The target is an FeS cluster biogenesis domain-containing protein from Oomycota.

Target sequence: MLRSIACGLSRAARPARRHFSSDLNLPDIIITRDAVKQLNKLNATANPKQYLRVAVEGGGCSGFQYVLTLEHGTREEDDQAFEKDGAEVVVDATSMEFLKGSTVDFVQELIRSSFSVINNPNAVSGCGCGTSFELKE

Starting minibinder sequence: NLIKIIRYLIMSGYKKYFKEFRKKFKEKYGDDNKEKFLKYAEKLYDAAKKGDKEEFKKEVKKVIDEIEND

Co-folded model of the target and the binder:
Amino acid sequence: MLRSIACGLSRAARPARRHFSSDLNLPDIIITRDAVKQLNKLNATANPKQYLRVAVEGGGCSGFQYVLTLEHGTREEDDQAFEKDGAEVVVDATSMEFLKGSTVDFVQELIRSSFSVINNPNAVSGCGCGTSFELKE
Amino acid sequence: NLIKIIRYLIMSGYKKYFKEFRKKFKEKYGDDNKEKFLKYAEKLYDAAKKGDKEEFKKEVKKVIDEIEND
Repeated sequence: MLRSIACGLSRAARPARRHFSSDLNLPDIIITRDAVKQLNKLNATANPKQYLRVAVEGGGCSGFQYVLTLEHGTREEDDQAFEKDGAEVVVDATSMEFLKGSTVDFVQELIRSSFSVINNPNAVSGCGCGTSFELKE
Repeated sequence: NLIKIIRYLIMSGYKKYFKEFRKKFKEKYGDDNKEKFLKYAEKLYDAAKKGDKEEFKKEVKKVIDEIEND
């Protein structure tokens, strides 16, 4: 049956529902096609299947940093999960307040490739570290 | 306000202690009693602002003990 993740907790399943303002929006994490492709690629050989945990932690040059970790089976009861095309991103309830509206991407550079967080509306514009950011007041 | 407190605790490196506090509070009181939750959260905030990590840990433990013994 369709109860693989305790669907009664929280679900971002909505059939083409749209609203005009942010005060009516569900908290969303956007997952890019590149991030989906990379997660599905990694999971093609993974056992058990992994999800990407995205968290906000203290530290870094601007006071806050993103921490992105591949995990399996360590989910907490109040974690929020976001799914796109088989790929899953999990955000803890504390971090979610500071990640709403952000995009999870996979960036390929000449030397390395990594998952990243971009377009975070809660971050002060102009923070350029890539892994560190300053939160708005 | 609660968001300001959470932001400060995360920035100060105390996120895991706040998560433990919230978990224990929810186990005892559920999602009800937001005023009591805020009062405890303010105690953690005040302790965090003093800048002594060991004193903050003591305050977290004290708050959790009060929750569990209520």

All structures were generated by a model, and the effects on binding were predicted from them rather than measured.

The first round put Ile3Met + Arg22Phe into the binder. Ile3, on its first helix, lay against the target's Phe98, while Arg22, on its second, grazed target Asp78, Ala93 and Thr94. The variant ranked far lower than the starting design. It could not be placed reliably on the target, leaving no contacts to show which substitution was responsible.

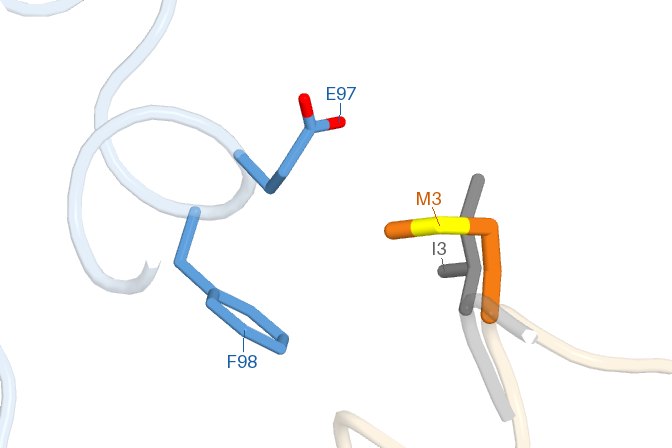
Ile3Met beside target Glu97 and Phe98, with the old side chain gray, the new one orange and target residues blue. The close-ups each come from a single predicted structure, whose polar contacts are dashed; the text counts only contacts that most of the models share.

Round two tried Ile3Leu + Met11Lys + Phe18Leu + Lys19Arg. On the target, Ile3 met Phe98, Met11 met Phe64, Phe18 brushed Thr94, and Lys19 paired with Glu76. Predicted affinity was essentially unchanged, and the starting design remained the incumbent. Lys11 kept the Phe64 contact and Leu18 settled onto Thr94, but Leu3 hardly reached the surface. Arg19 switched to target Asp78 and Asp79, near the like-charged Arg53. Gains and losses may have cancelled.

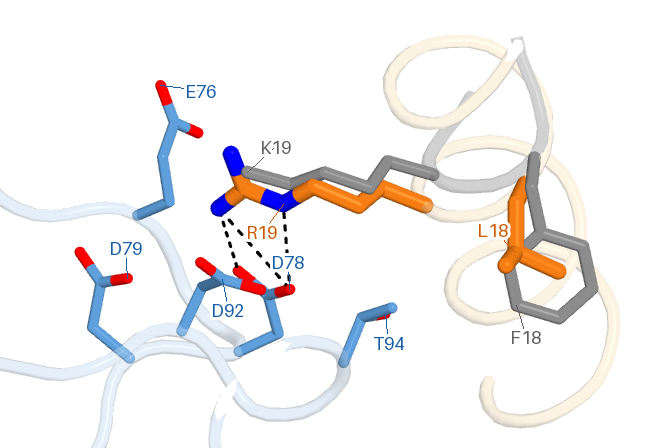
Lys19Arg and Phe18Leu with target Glu76, Asp78, Asp79, Asp92 and Thr94.

Round three made Ile3Arg + Met11Lys, at the first-helix residues resting on target Phe98 and Phe64, respectively. Predicted affinity rose sharply, and this became the incumbent. Both aromatic contacts survived, and Arg3 added a salt bridge to target Glu97 and a hydrogen bond to the backbone of target Lys136. Arginine can lay its aliphatic stem on a ring while its charged tip reaches polar neighbors. That probably explained the gain, although neither substitution was tested alone.

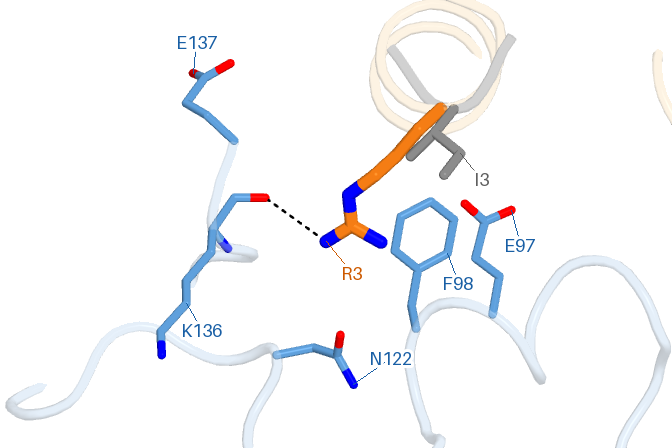
Ile3Arg among target Glu97, Phe98, Asn122, Lys136 and Glu137.

Next came Arg22Met + Glu27Lys on the second helix. Arg22 only skimmed target Asp78, Ala93 and Thr94, and Glu27 had no lasting partner. The pair was computed to be unfavorable. Met22 stayed marginal, Lys27 found nothing to hold, and the binder's Phe18 lost the contact with target Thr94 that it had in the incumbent. That loss may have contributed, but the contacts offered little else.

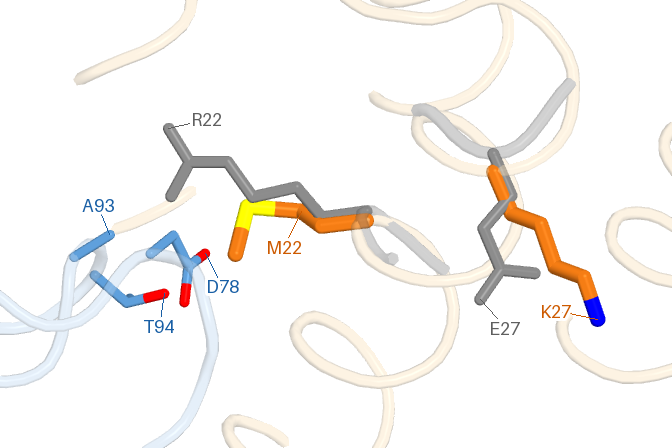
Arg22Met and Glu27Lys with target Asp78, Ala93 and Thr94.

Round five tested Arg3Leu + Ile10Leu. Arg3 held target Glu97, Phe98 and Lys136. Ile10, farther along the first helix, sat among target Val56, Glu57, Phe64, Thr94 and Phe98, with a main-chain hydrogen bond to Gly58. The variant was expected to be a much weaker binder. Leu3 lost the polar links, and Leu10 retained only Thr94 and Phe98. Isoleucine branches closer to the backbone than leucine, so shape may have mattered alongside the missing charge.

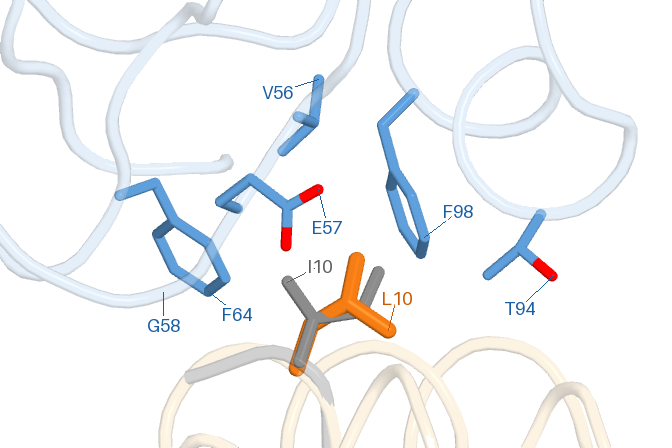
Ile10Leu with target Val56, Glu57, Gly58, Phe64, Thr94 and Phe98.

In round six, Arg7His + Ile10Tyr changed that enclosed isoleucine together with Arg7, which stretched across target Phe64, Phe98 and the tail from Leu135 to Glu137. Predicted affinity fell steeply, and no dependable binding mode emerged. Tyrosine may have been too bulky for the site, though its effect could not be separated from that of the histidine.

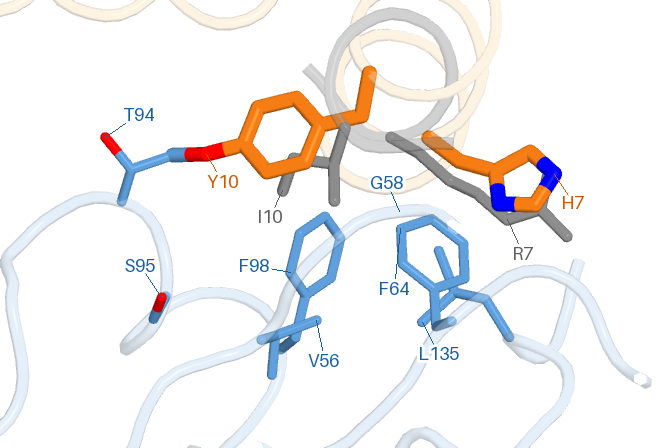
Ile10Tyr and Arg7His with target Val56, Gly58, Phe64, Thr94, Ser95, Phe98 and Leu135.

Round seven brought Arg3His + Lys4Tyr + Ile6Leu + Arg7Tyr to the first helix. Arg3 and Arg7 formed salt bridges with target Glu97 and Glu137, Ile6 leaned on target Phe98, and Lys4 had no regular contact. This design ranked lower. All four new side chains touched the target, and His3 hydrogen-bonded to Glu97, but both salt bridges and the hydrogen bonds to the tail's backbone were gone. Added packing apparently did not repay the loss of three positive charges near an acidic surface.

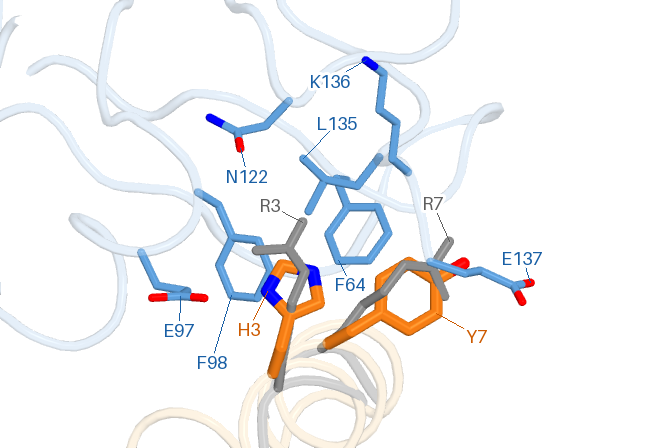
Arg7Tyr and Arg3His with target Phe64, Glu97, Phe98, Asn122, Leu135, Lys136 and Glu137.

Round eight combined Ile10Trp + Lys15Tyr + Lys19Glu + Lys26Ile. Ile10 filled its largely hydrophobic niche, while Lys15, on the second helix, paired with target Glu57 and Asp92 and hydrogen-bonded to Ser95 and the Val56 backbone. Lys19 engaged target Glu76 and Asp92, and Lys26 had no stable partner. The set was computed to be strongly unfavorable, and the model could not settle on a complex. Crowding at position 10, lost lysine contacts and an acid facing acids were all plausible causes.

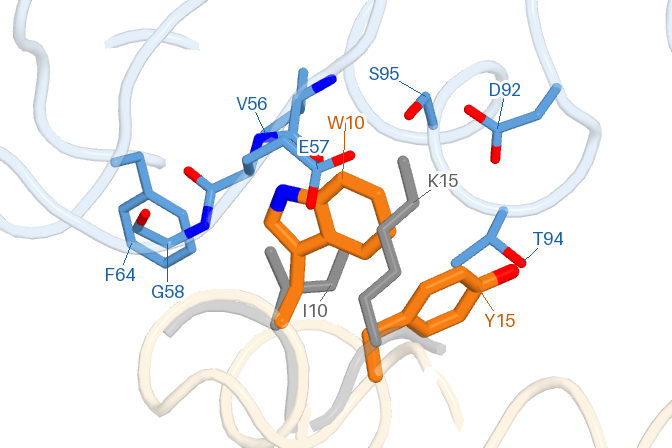
Ile10Trp and Lys15Tyr laid onto the earlier design's pose, with target Val56, Glu57, Gly58, Phe64, Asp92, Thr94 and Ser95.

Arg3Glu + Ile6Val followed in round nine. Both original residues touched target Phe98, with Arg3 also tied to target Glu97 and Lys136. These substitutions were expected to reduce affinity greatly. Val6 still reached Phe98, but Glu3 had almost no contact, and the binder's Arg7 let go of target Phe64 and its hydrogen bond to Leu135. Repulsion between Glu3 and target Glu97 was a likely contributor.

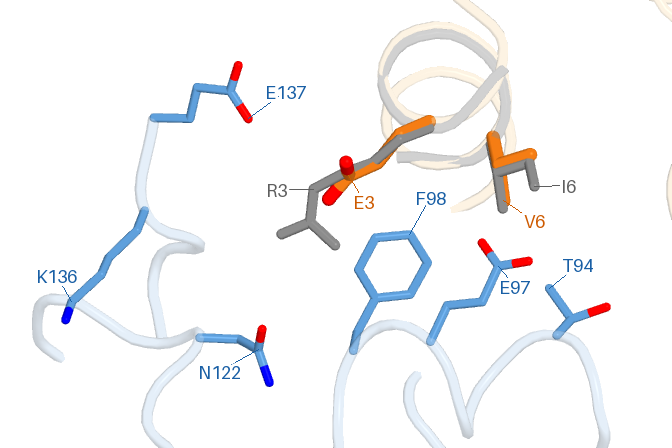
Arg3Glu and Ile6Val with target Thr94, Glu97, Phe98, Asn122, Lys136 and Glu137.

Round ten altered the second helix with Lys15Gln + Phe18Met + Lys19His + Arg22Thr. The lysines supplied salt bridges to target Glu57, Asp92 and Glu76, Phe18 rested on target Thr94, and Arg22 was peripheral. The design ranked far lower and had no trustworthy placement. Removing three basic side chains may have deprived this helix of its attraction to the target's carboxylates.

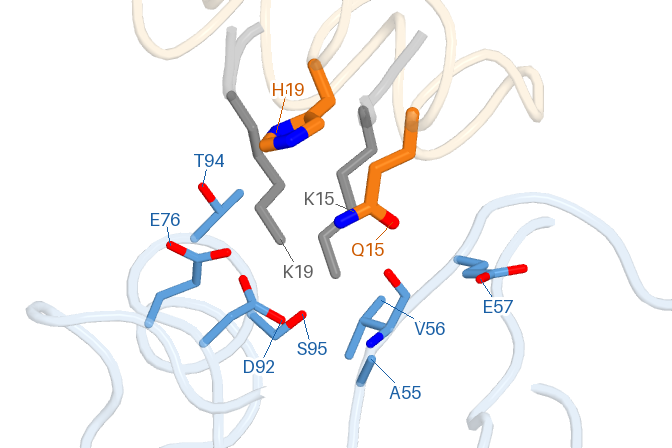
Lys15Gln and Lys19His with target Ala55, Val56, Glu57, Glu76, Asp92, Thr94 and Ser95.

Round eleven introduced Ile6Leu + Ile10Arg, replacing two isoleucines that shared target Phe98, the second also reaching target Val56 and Phe64. A much weaker binder was expected. The modelled complex was too uncertain to interpret, but a long, charged side chain would probably be costly in the space Ile10 had occupied.

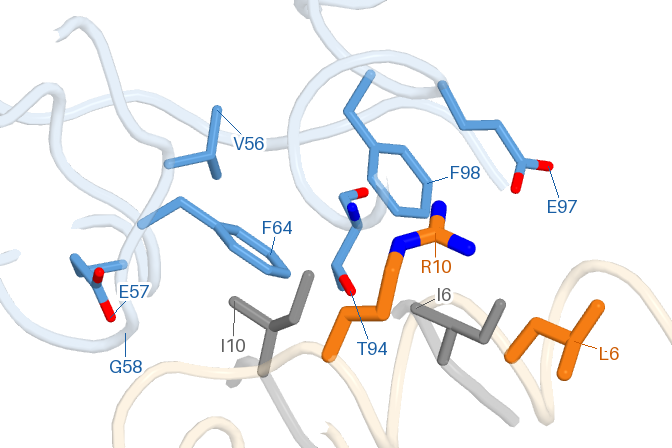
Ile10Arg and Ile6Leu superimposed on the earlier design's pose, with target Val56, Glu57, Gly58, Phe64, Thr94, Glu97 and Phe98.

Round twelve introduced Lys19Arg + Glu27Arg. Lys19 paired with target Glu76 and lay against Asp92, whereas Glu27 made no persistent contact. The pair was expected to enhance affinity and was carried forward. Arg19 formed salt bridges with target Asp78, Asp79 and Asp92, despite the nearby Arg53. Arg27 paired with target Glu77, which the binder's Lys23 now also touched. In round two, Arg19 had been accompanied by a close approach of Glu27 to that same Glu77, so reversing the charge at 27 may have let the helix suit the whole acidic loop.

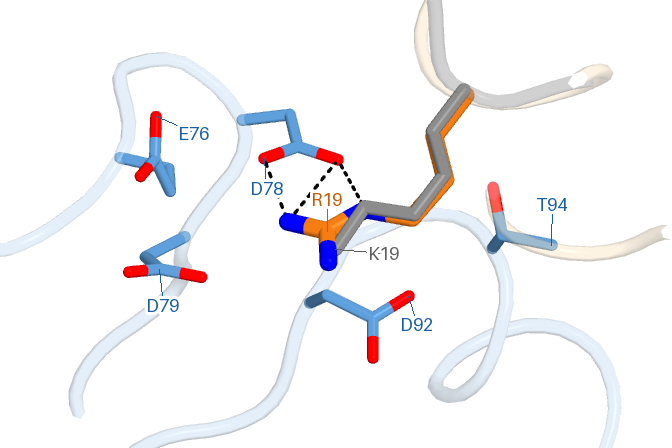
Lys19Arg with target Glu76, Asp78, Asp79, Asp92 and Thr94.

Round thirteen applied Arg3Tyr + Ile10Leu + Phe18Leu + Arg22Tyr to the new incumbent. Here Arg3 engaged target Glu97, Phe98 and Asn122, Ile10 kept its usual neighbors, and Phe18 and, more faintly, Arg22 met target Thr94. Predicted affinity fell a long way. Tyr3 kept some packing without the salt bridge, and Leu10 held only Phe98. As in round five, losing Arg3 and Ile10 together was the likely problem, though their shares remained unknown.

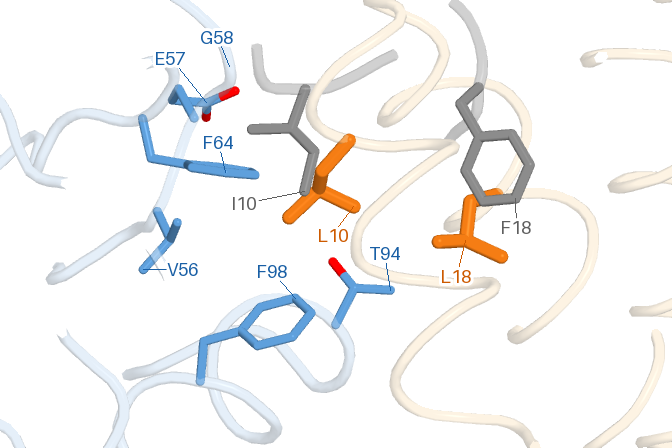
Ile10Leu and Phe18Leu with target Val56, Glu57, Gly58, Phe64, Thr94 and Phe98.

In round fourteen the substitutions were Arg7Ala + Phe18Leu. Arg7 covered target Phe64 and Phe98 and hydrogen-bonded to the backbone of Leu135 and Lys136, while Phe18 sat on target Thr94. The variant ranked about level with the incumbent and was not kept. Ala7 touched only Phe98, Leu18 preserved the Thr94 contact, and the binder's Arg22 gained a hydrogen bond to Thr94 and a salt bridge to target Glu97. Either these compensated, or Arg7 contributed less than its reach suggested.

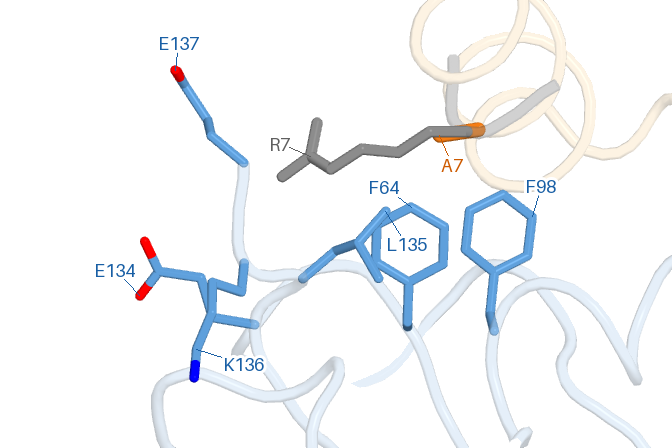
Arg7Ala with target Phe64, Phe98, Glu134, Leu135, Lys136 and Glu137.

Round fifteen tried Ile6Arg + Ile10Met, where Ile6 touched target Phe98 and Ile10 lay between that ring and target Val56, Glu57, Phe64 and Thr94. The change was computed to be highly unfavorable, and it yielded no credible docked structure. Flexible methionine may have been a poor stand-in for isoleucine, or the charge at position 6 may have been disruptive.

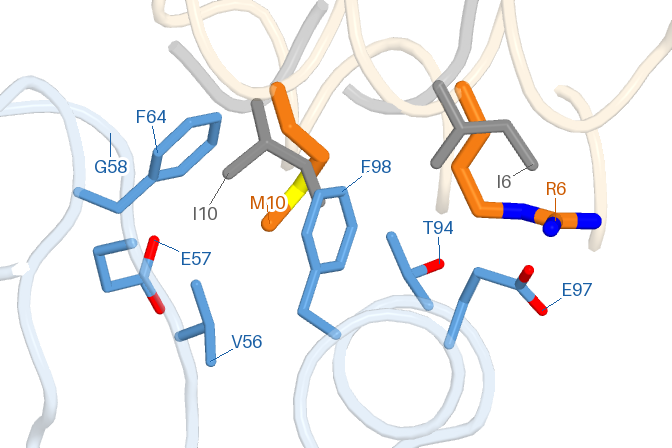
Ile10Met and Ile6Arg with target Val56, Glu57, Gly58, Phe64, Thr94, Glu97 and Phe98.

Round sixteen made Leu2Arg + Arg7Ala + Phe18Leu + Lys23Arg. Leu2 had no consistent partner. On the target, Arg7 spanned the two phenylalanines and the tail, Phe18 met Thr94, and Lys23 met Glu77. The design ranked higher and became the incumbent. Arg2 formed a salt bridge with target Glu97, Arg23 stayed on Glu77, and Arg22 again engaged Thr94 and Glu97, although Ile10 lost its main-chain bond to target Gly58. Because Arg7Ala + Phe18Leu had been neutral, the gain probably came from the added arginines, with Arg2 showing the clearer new interaction.

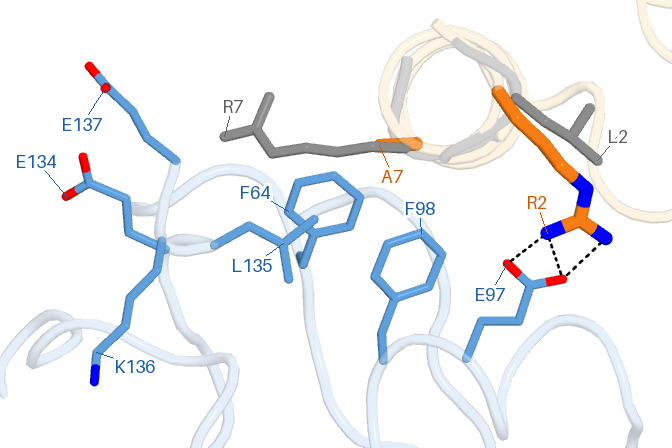
Arg7Ala and Leu2Arg with target Phe64, Glu97, Phe98, Glu134, Leu135, Lys136 and Glu137.

Round seventeen tested Arg3Tyr + Lys11Met + Arg19Tyr + Arg23Asn. Arg3 now contacted target Phe98, Asn122 and Lys136, Lys11 lay on target Phe64, Arg19 held the target's aspartate cluster, and Arg23 touched target Glu77. Predicted affinity fell markedly. Tyr3 and Met11 kept the aromatic contacts, but position 3 lost its hydrogen bonds, Tyr19 offered only a hydrogen bond to target Asp78, and the binder's Arg27 parted from Glu77. Poorer charge pairing along the acidic loop was a likely cause.

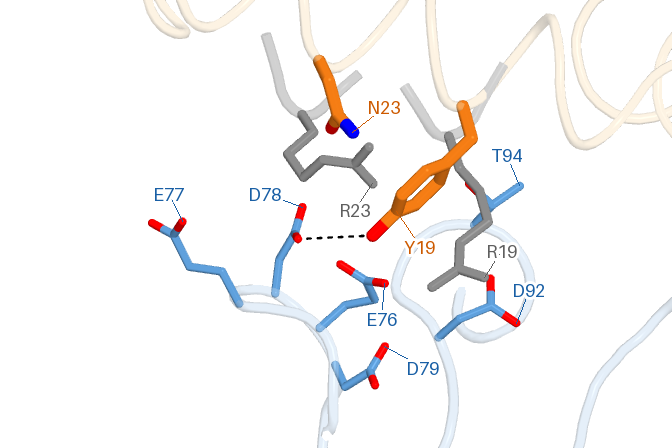
Arg19Tyr and Arg23Asn with target Glu76, Glu77, Asp78, Asp79, Asp92 and Thr94.

The best design overall was that of round sixteen, carrying Leu2Arg + Ile3Arg + Arg7Ala + Met11Lys + Phe18Leu + Lys19Arg + Lys23Arg + Glu27Arg. It ranked far higher than the start, and its interface was modelled with confidence.

Final sequence: NRRKIIAYLIKSGYKKYLREFRRKFKRKYGDDNKEKFLKYAEKLYDAAKKGDKEEFKKEVKKVIDEIEND

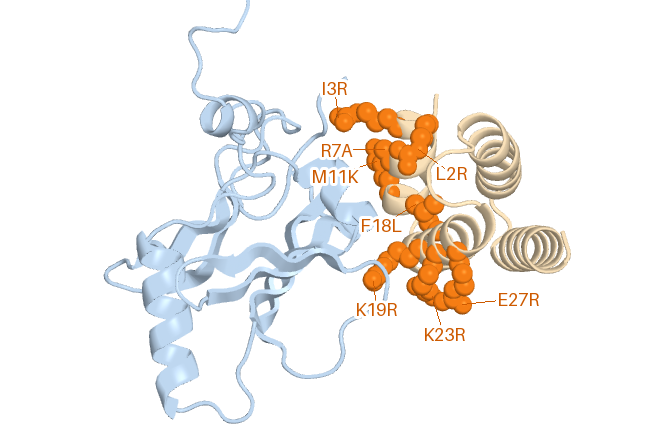
The whole final complex, with the target pale blue, the binder pale orange and side chains that differ from the start as orange spheres.

The predictions favored a small hydrophobic center surrounded by positive charge. At that center, the binder's Ile10 fitted among target Glu57, Phe64, Thr94 and Phe98, supported by Ile6 on Phe98 and Lys11 on Phe64. Every variant that replaced Ile10, even with leucine, ranked far lower, though each carried other substitutions. The same was true of Lys15, the partner of target Glu57 and Asp92. Binder positions 7 and 18 were more forgiving, together accepting alanine and leucine.

Around the center, the predictions favored arginine at binder position 3 for target Phe98 and nearby polar groups, at 2 and 22 for target Glu97, at 19 for target Asp78, Asp79 and Asp92, and at 23 and 27 for target Glu77. They argued against bulk or charge at position 10, acids facing these acidic patches, and trading the arginines at 3 and 19 or the lysine at 15 for neutral or aromatic side chains.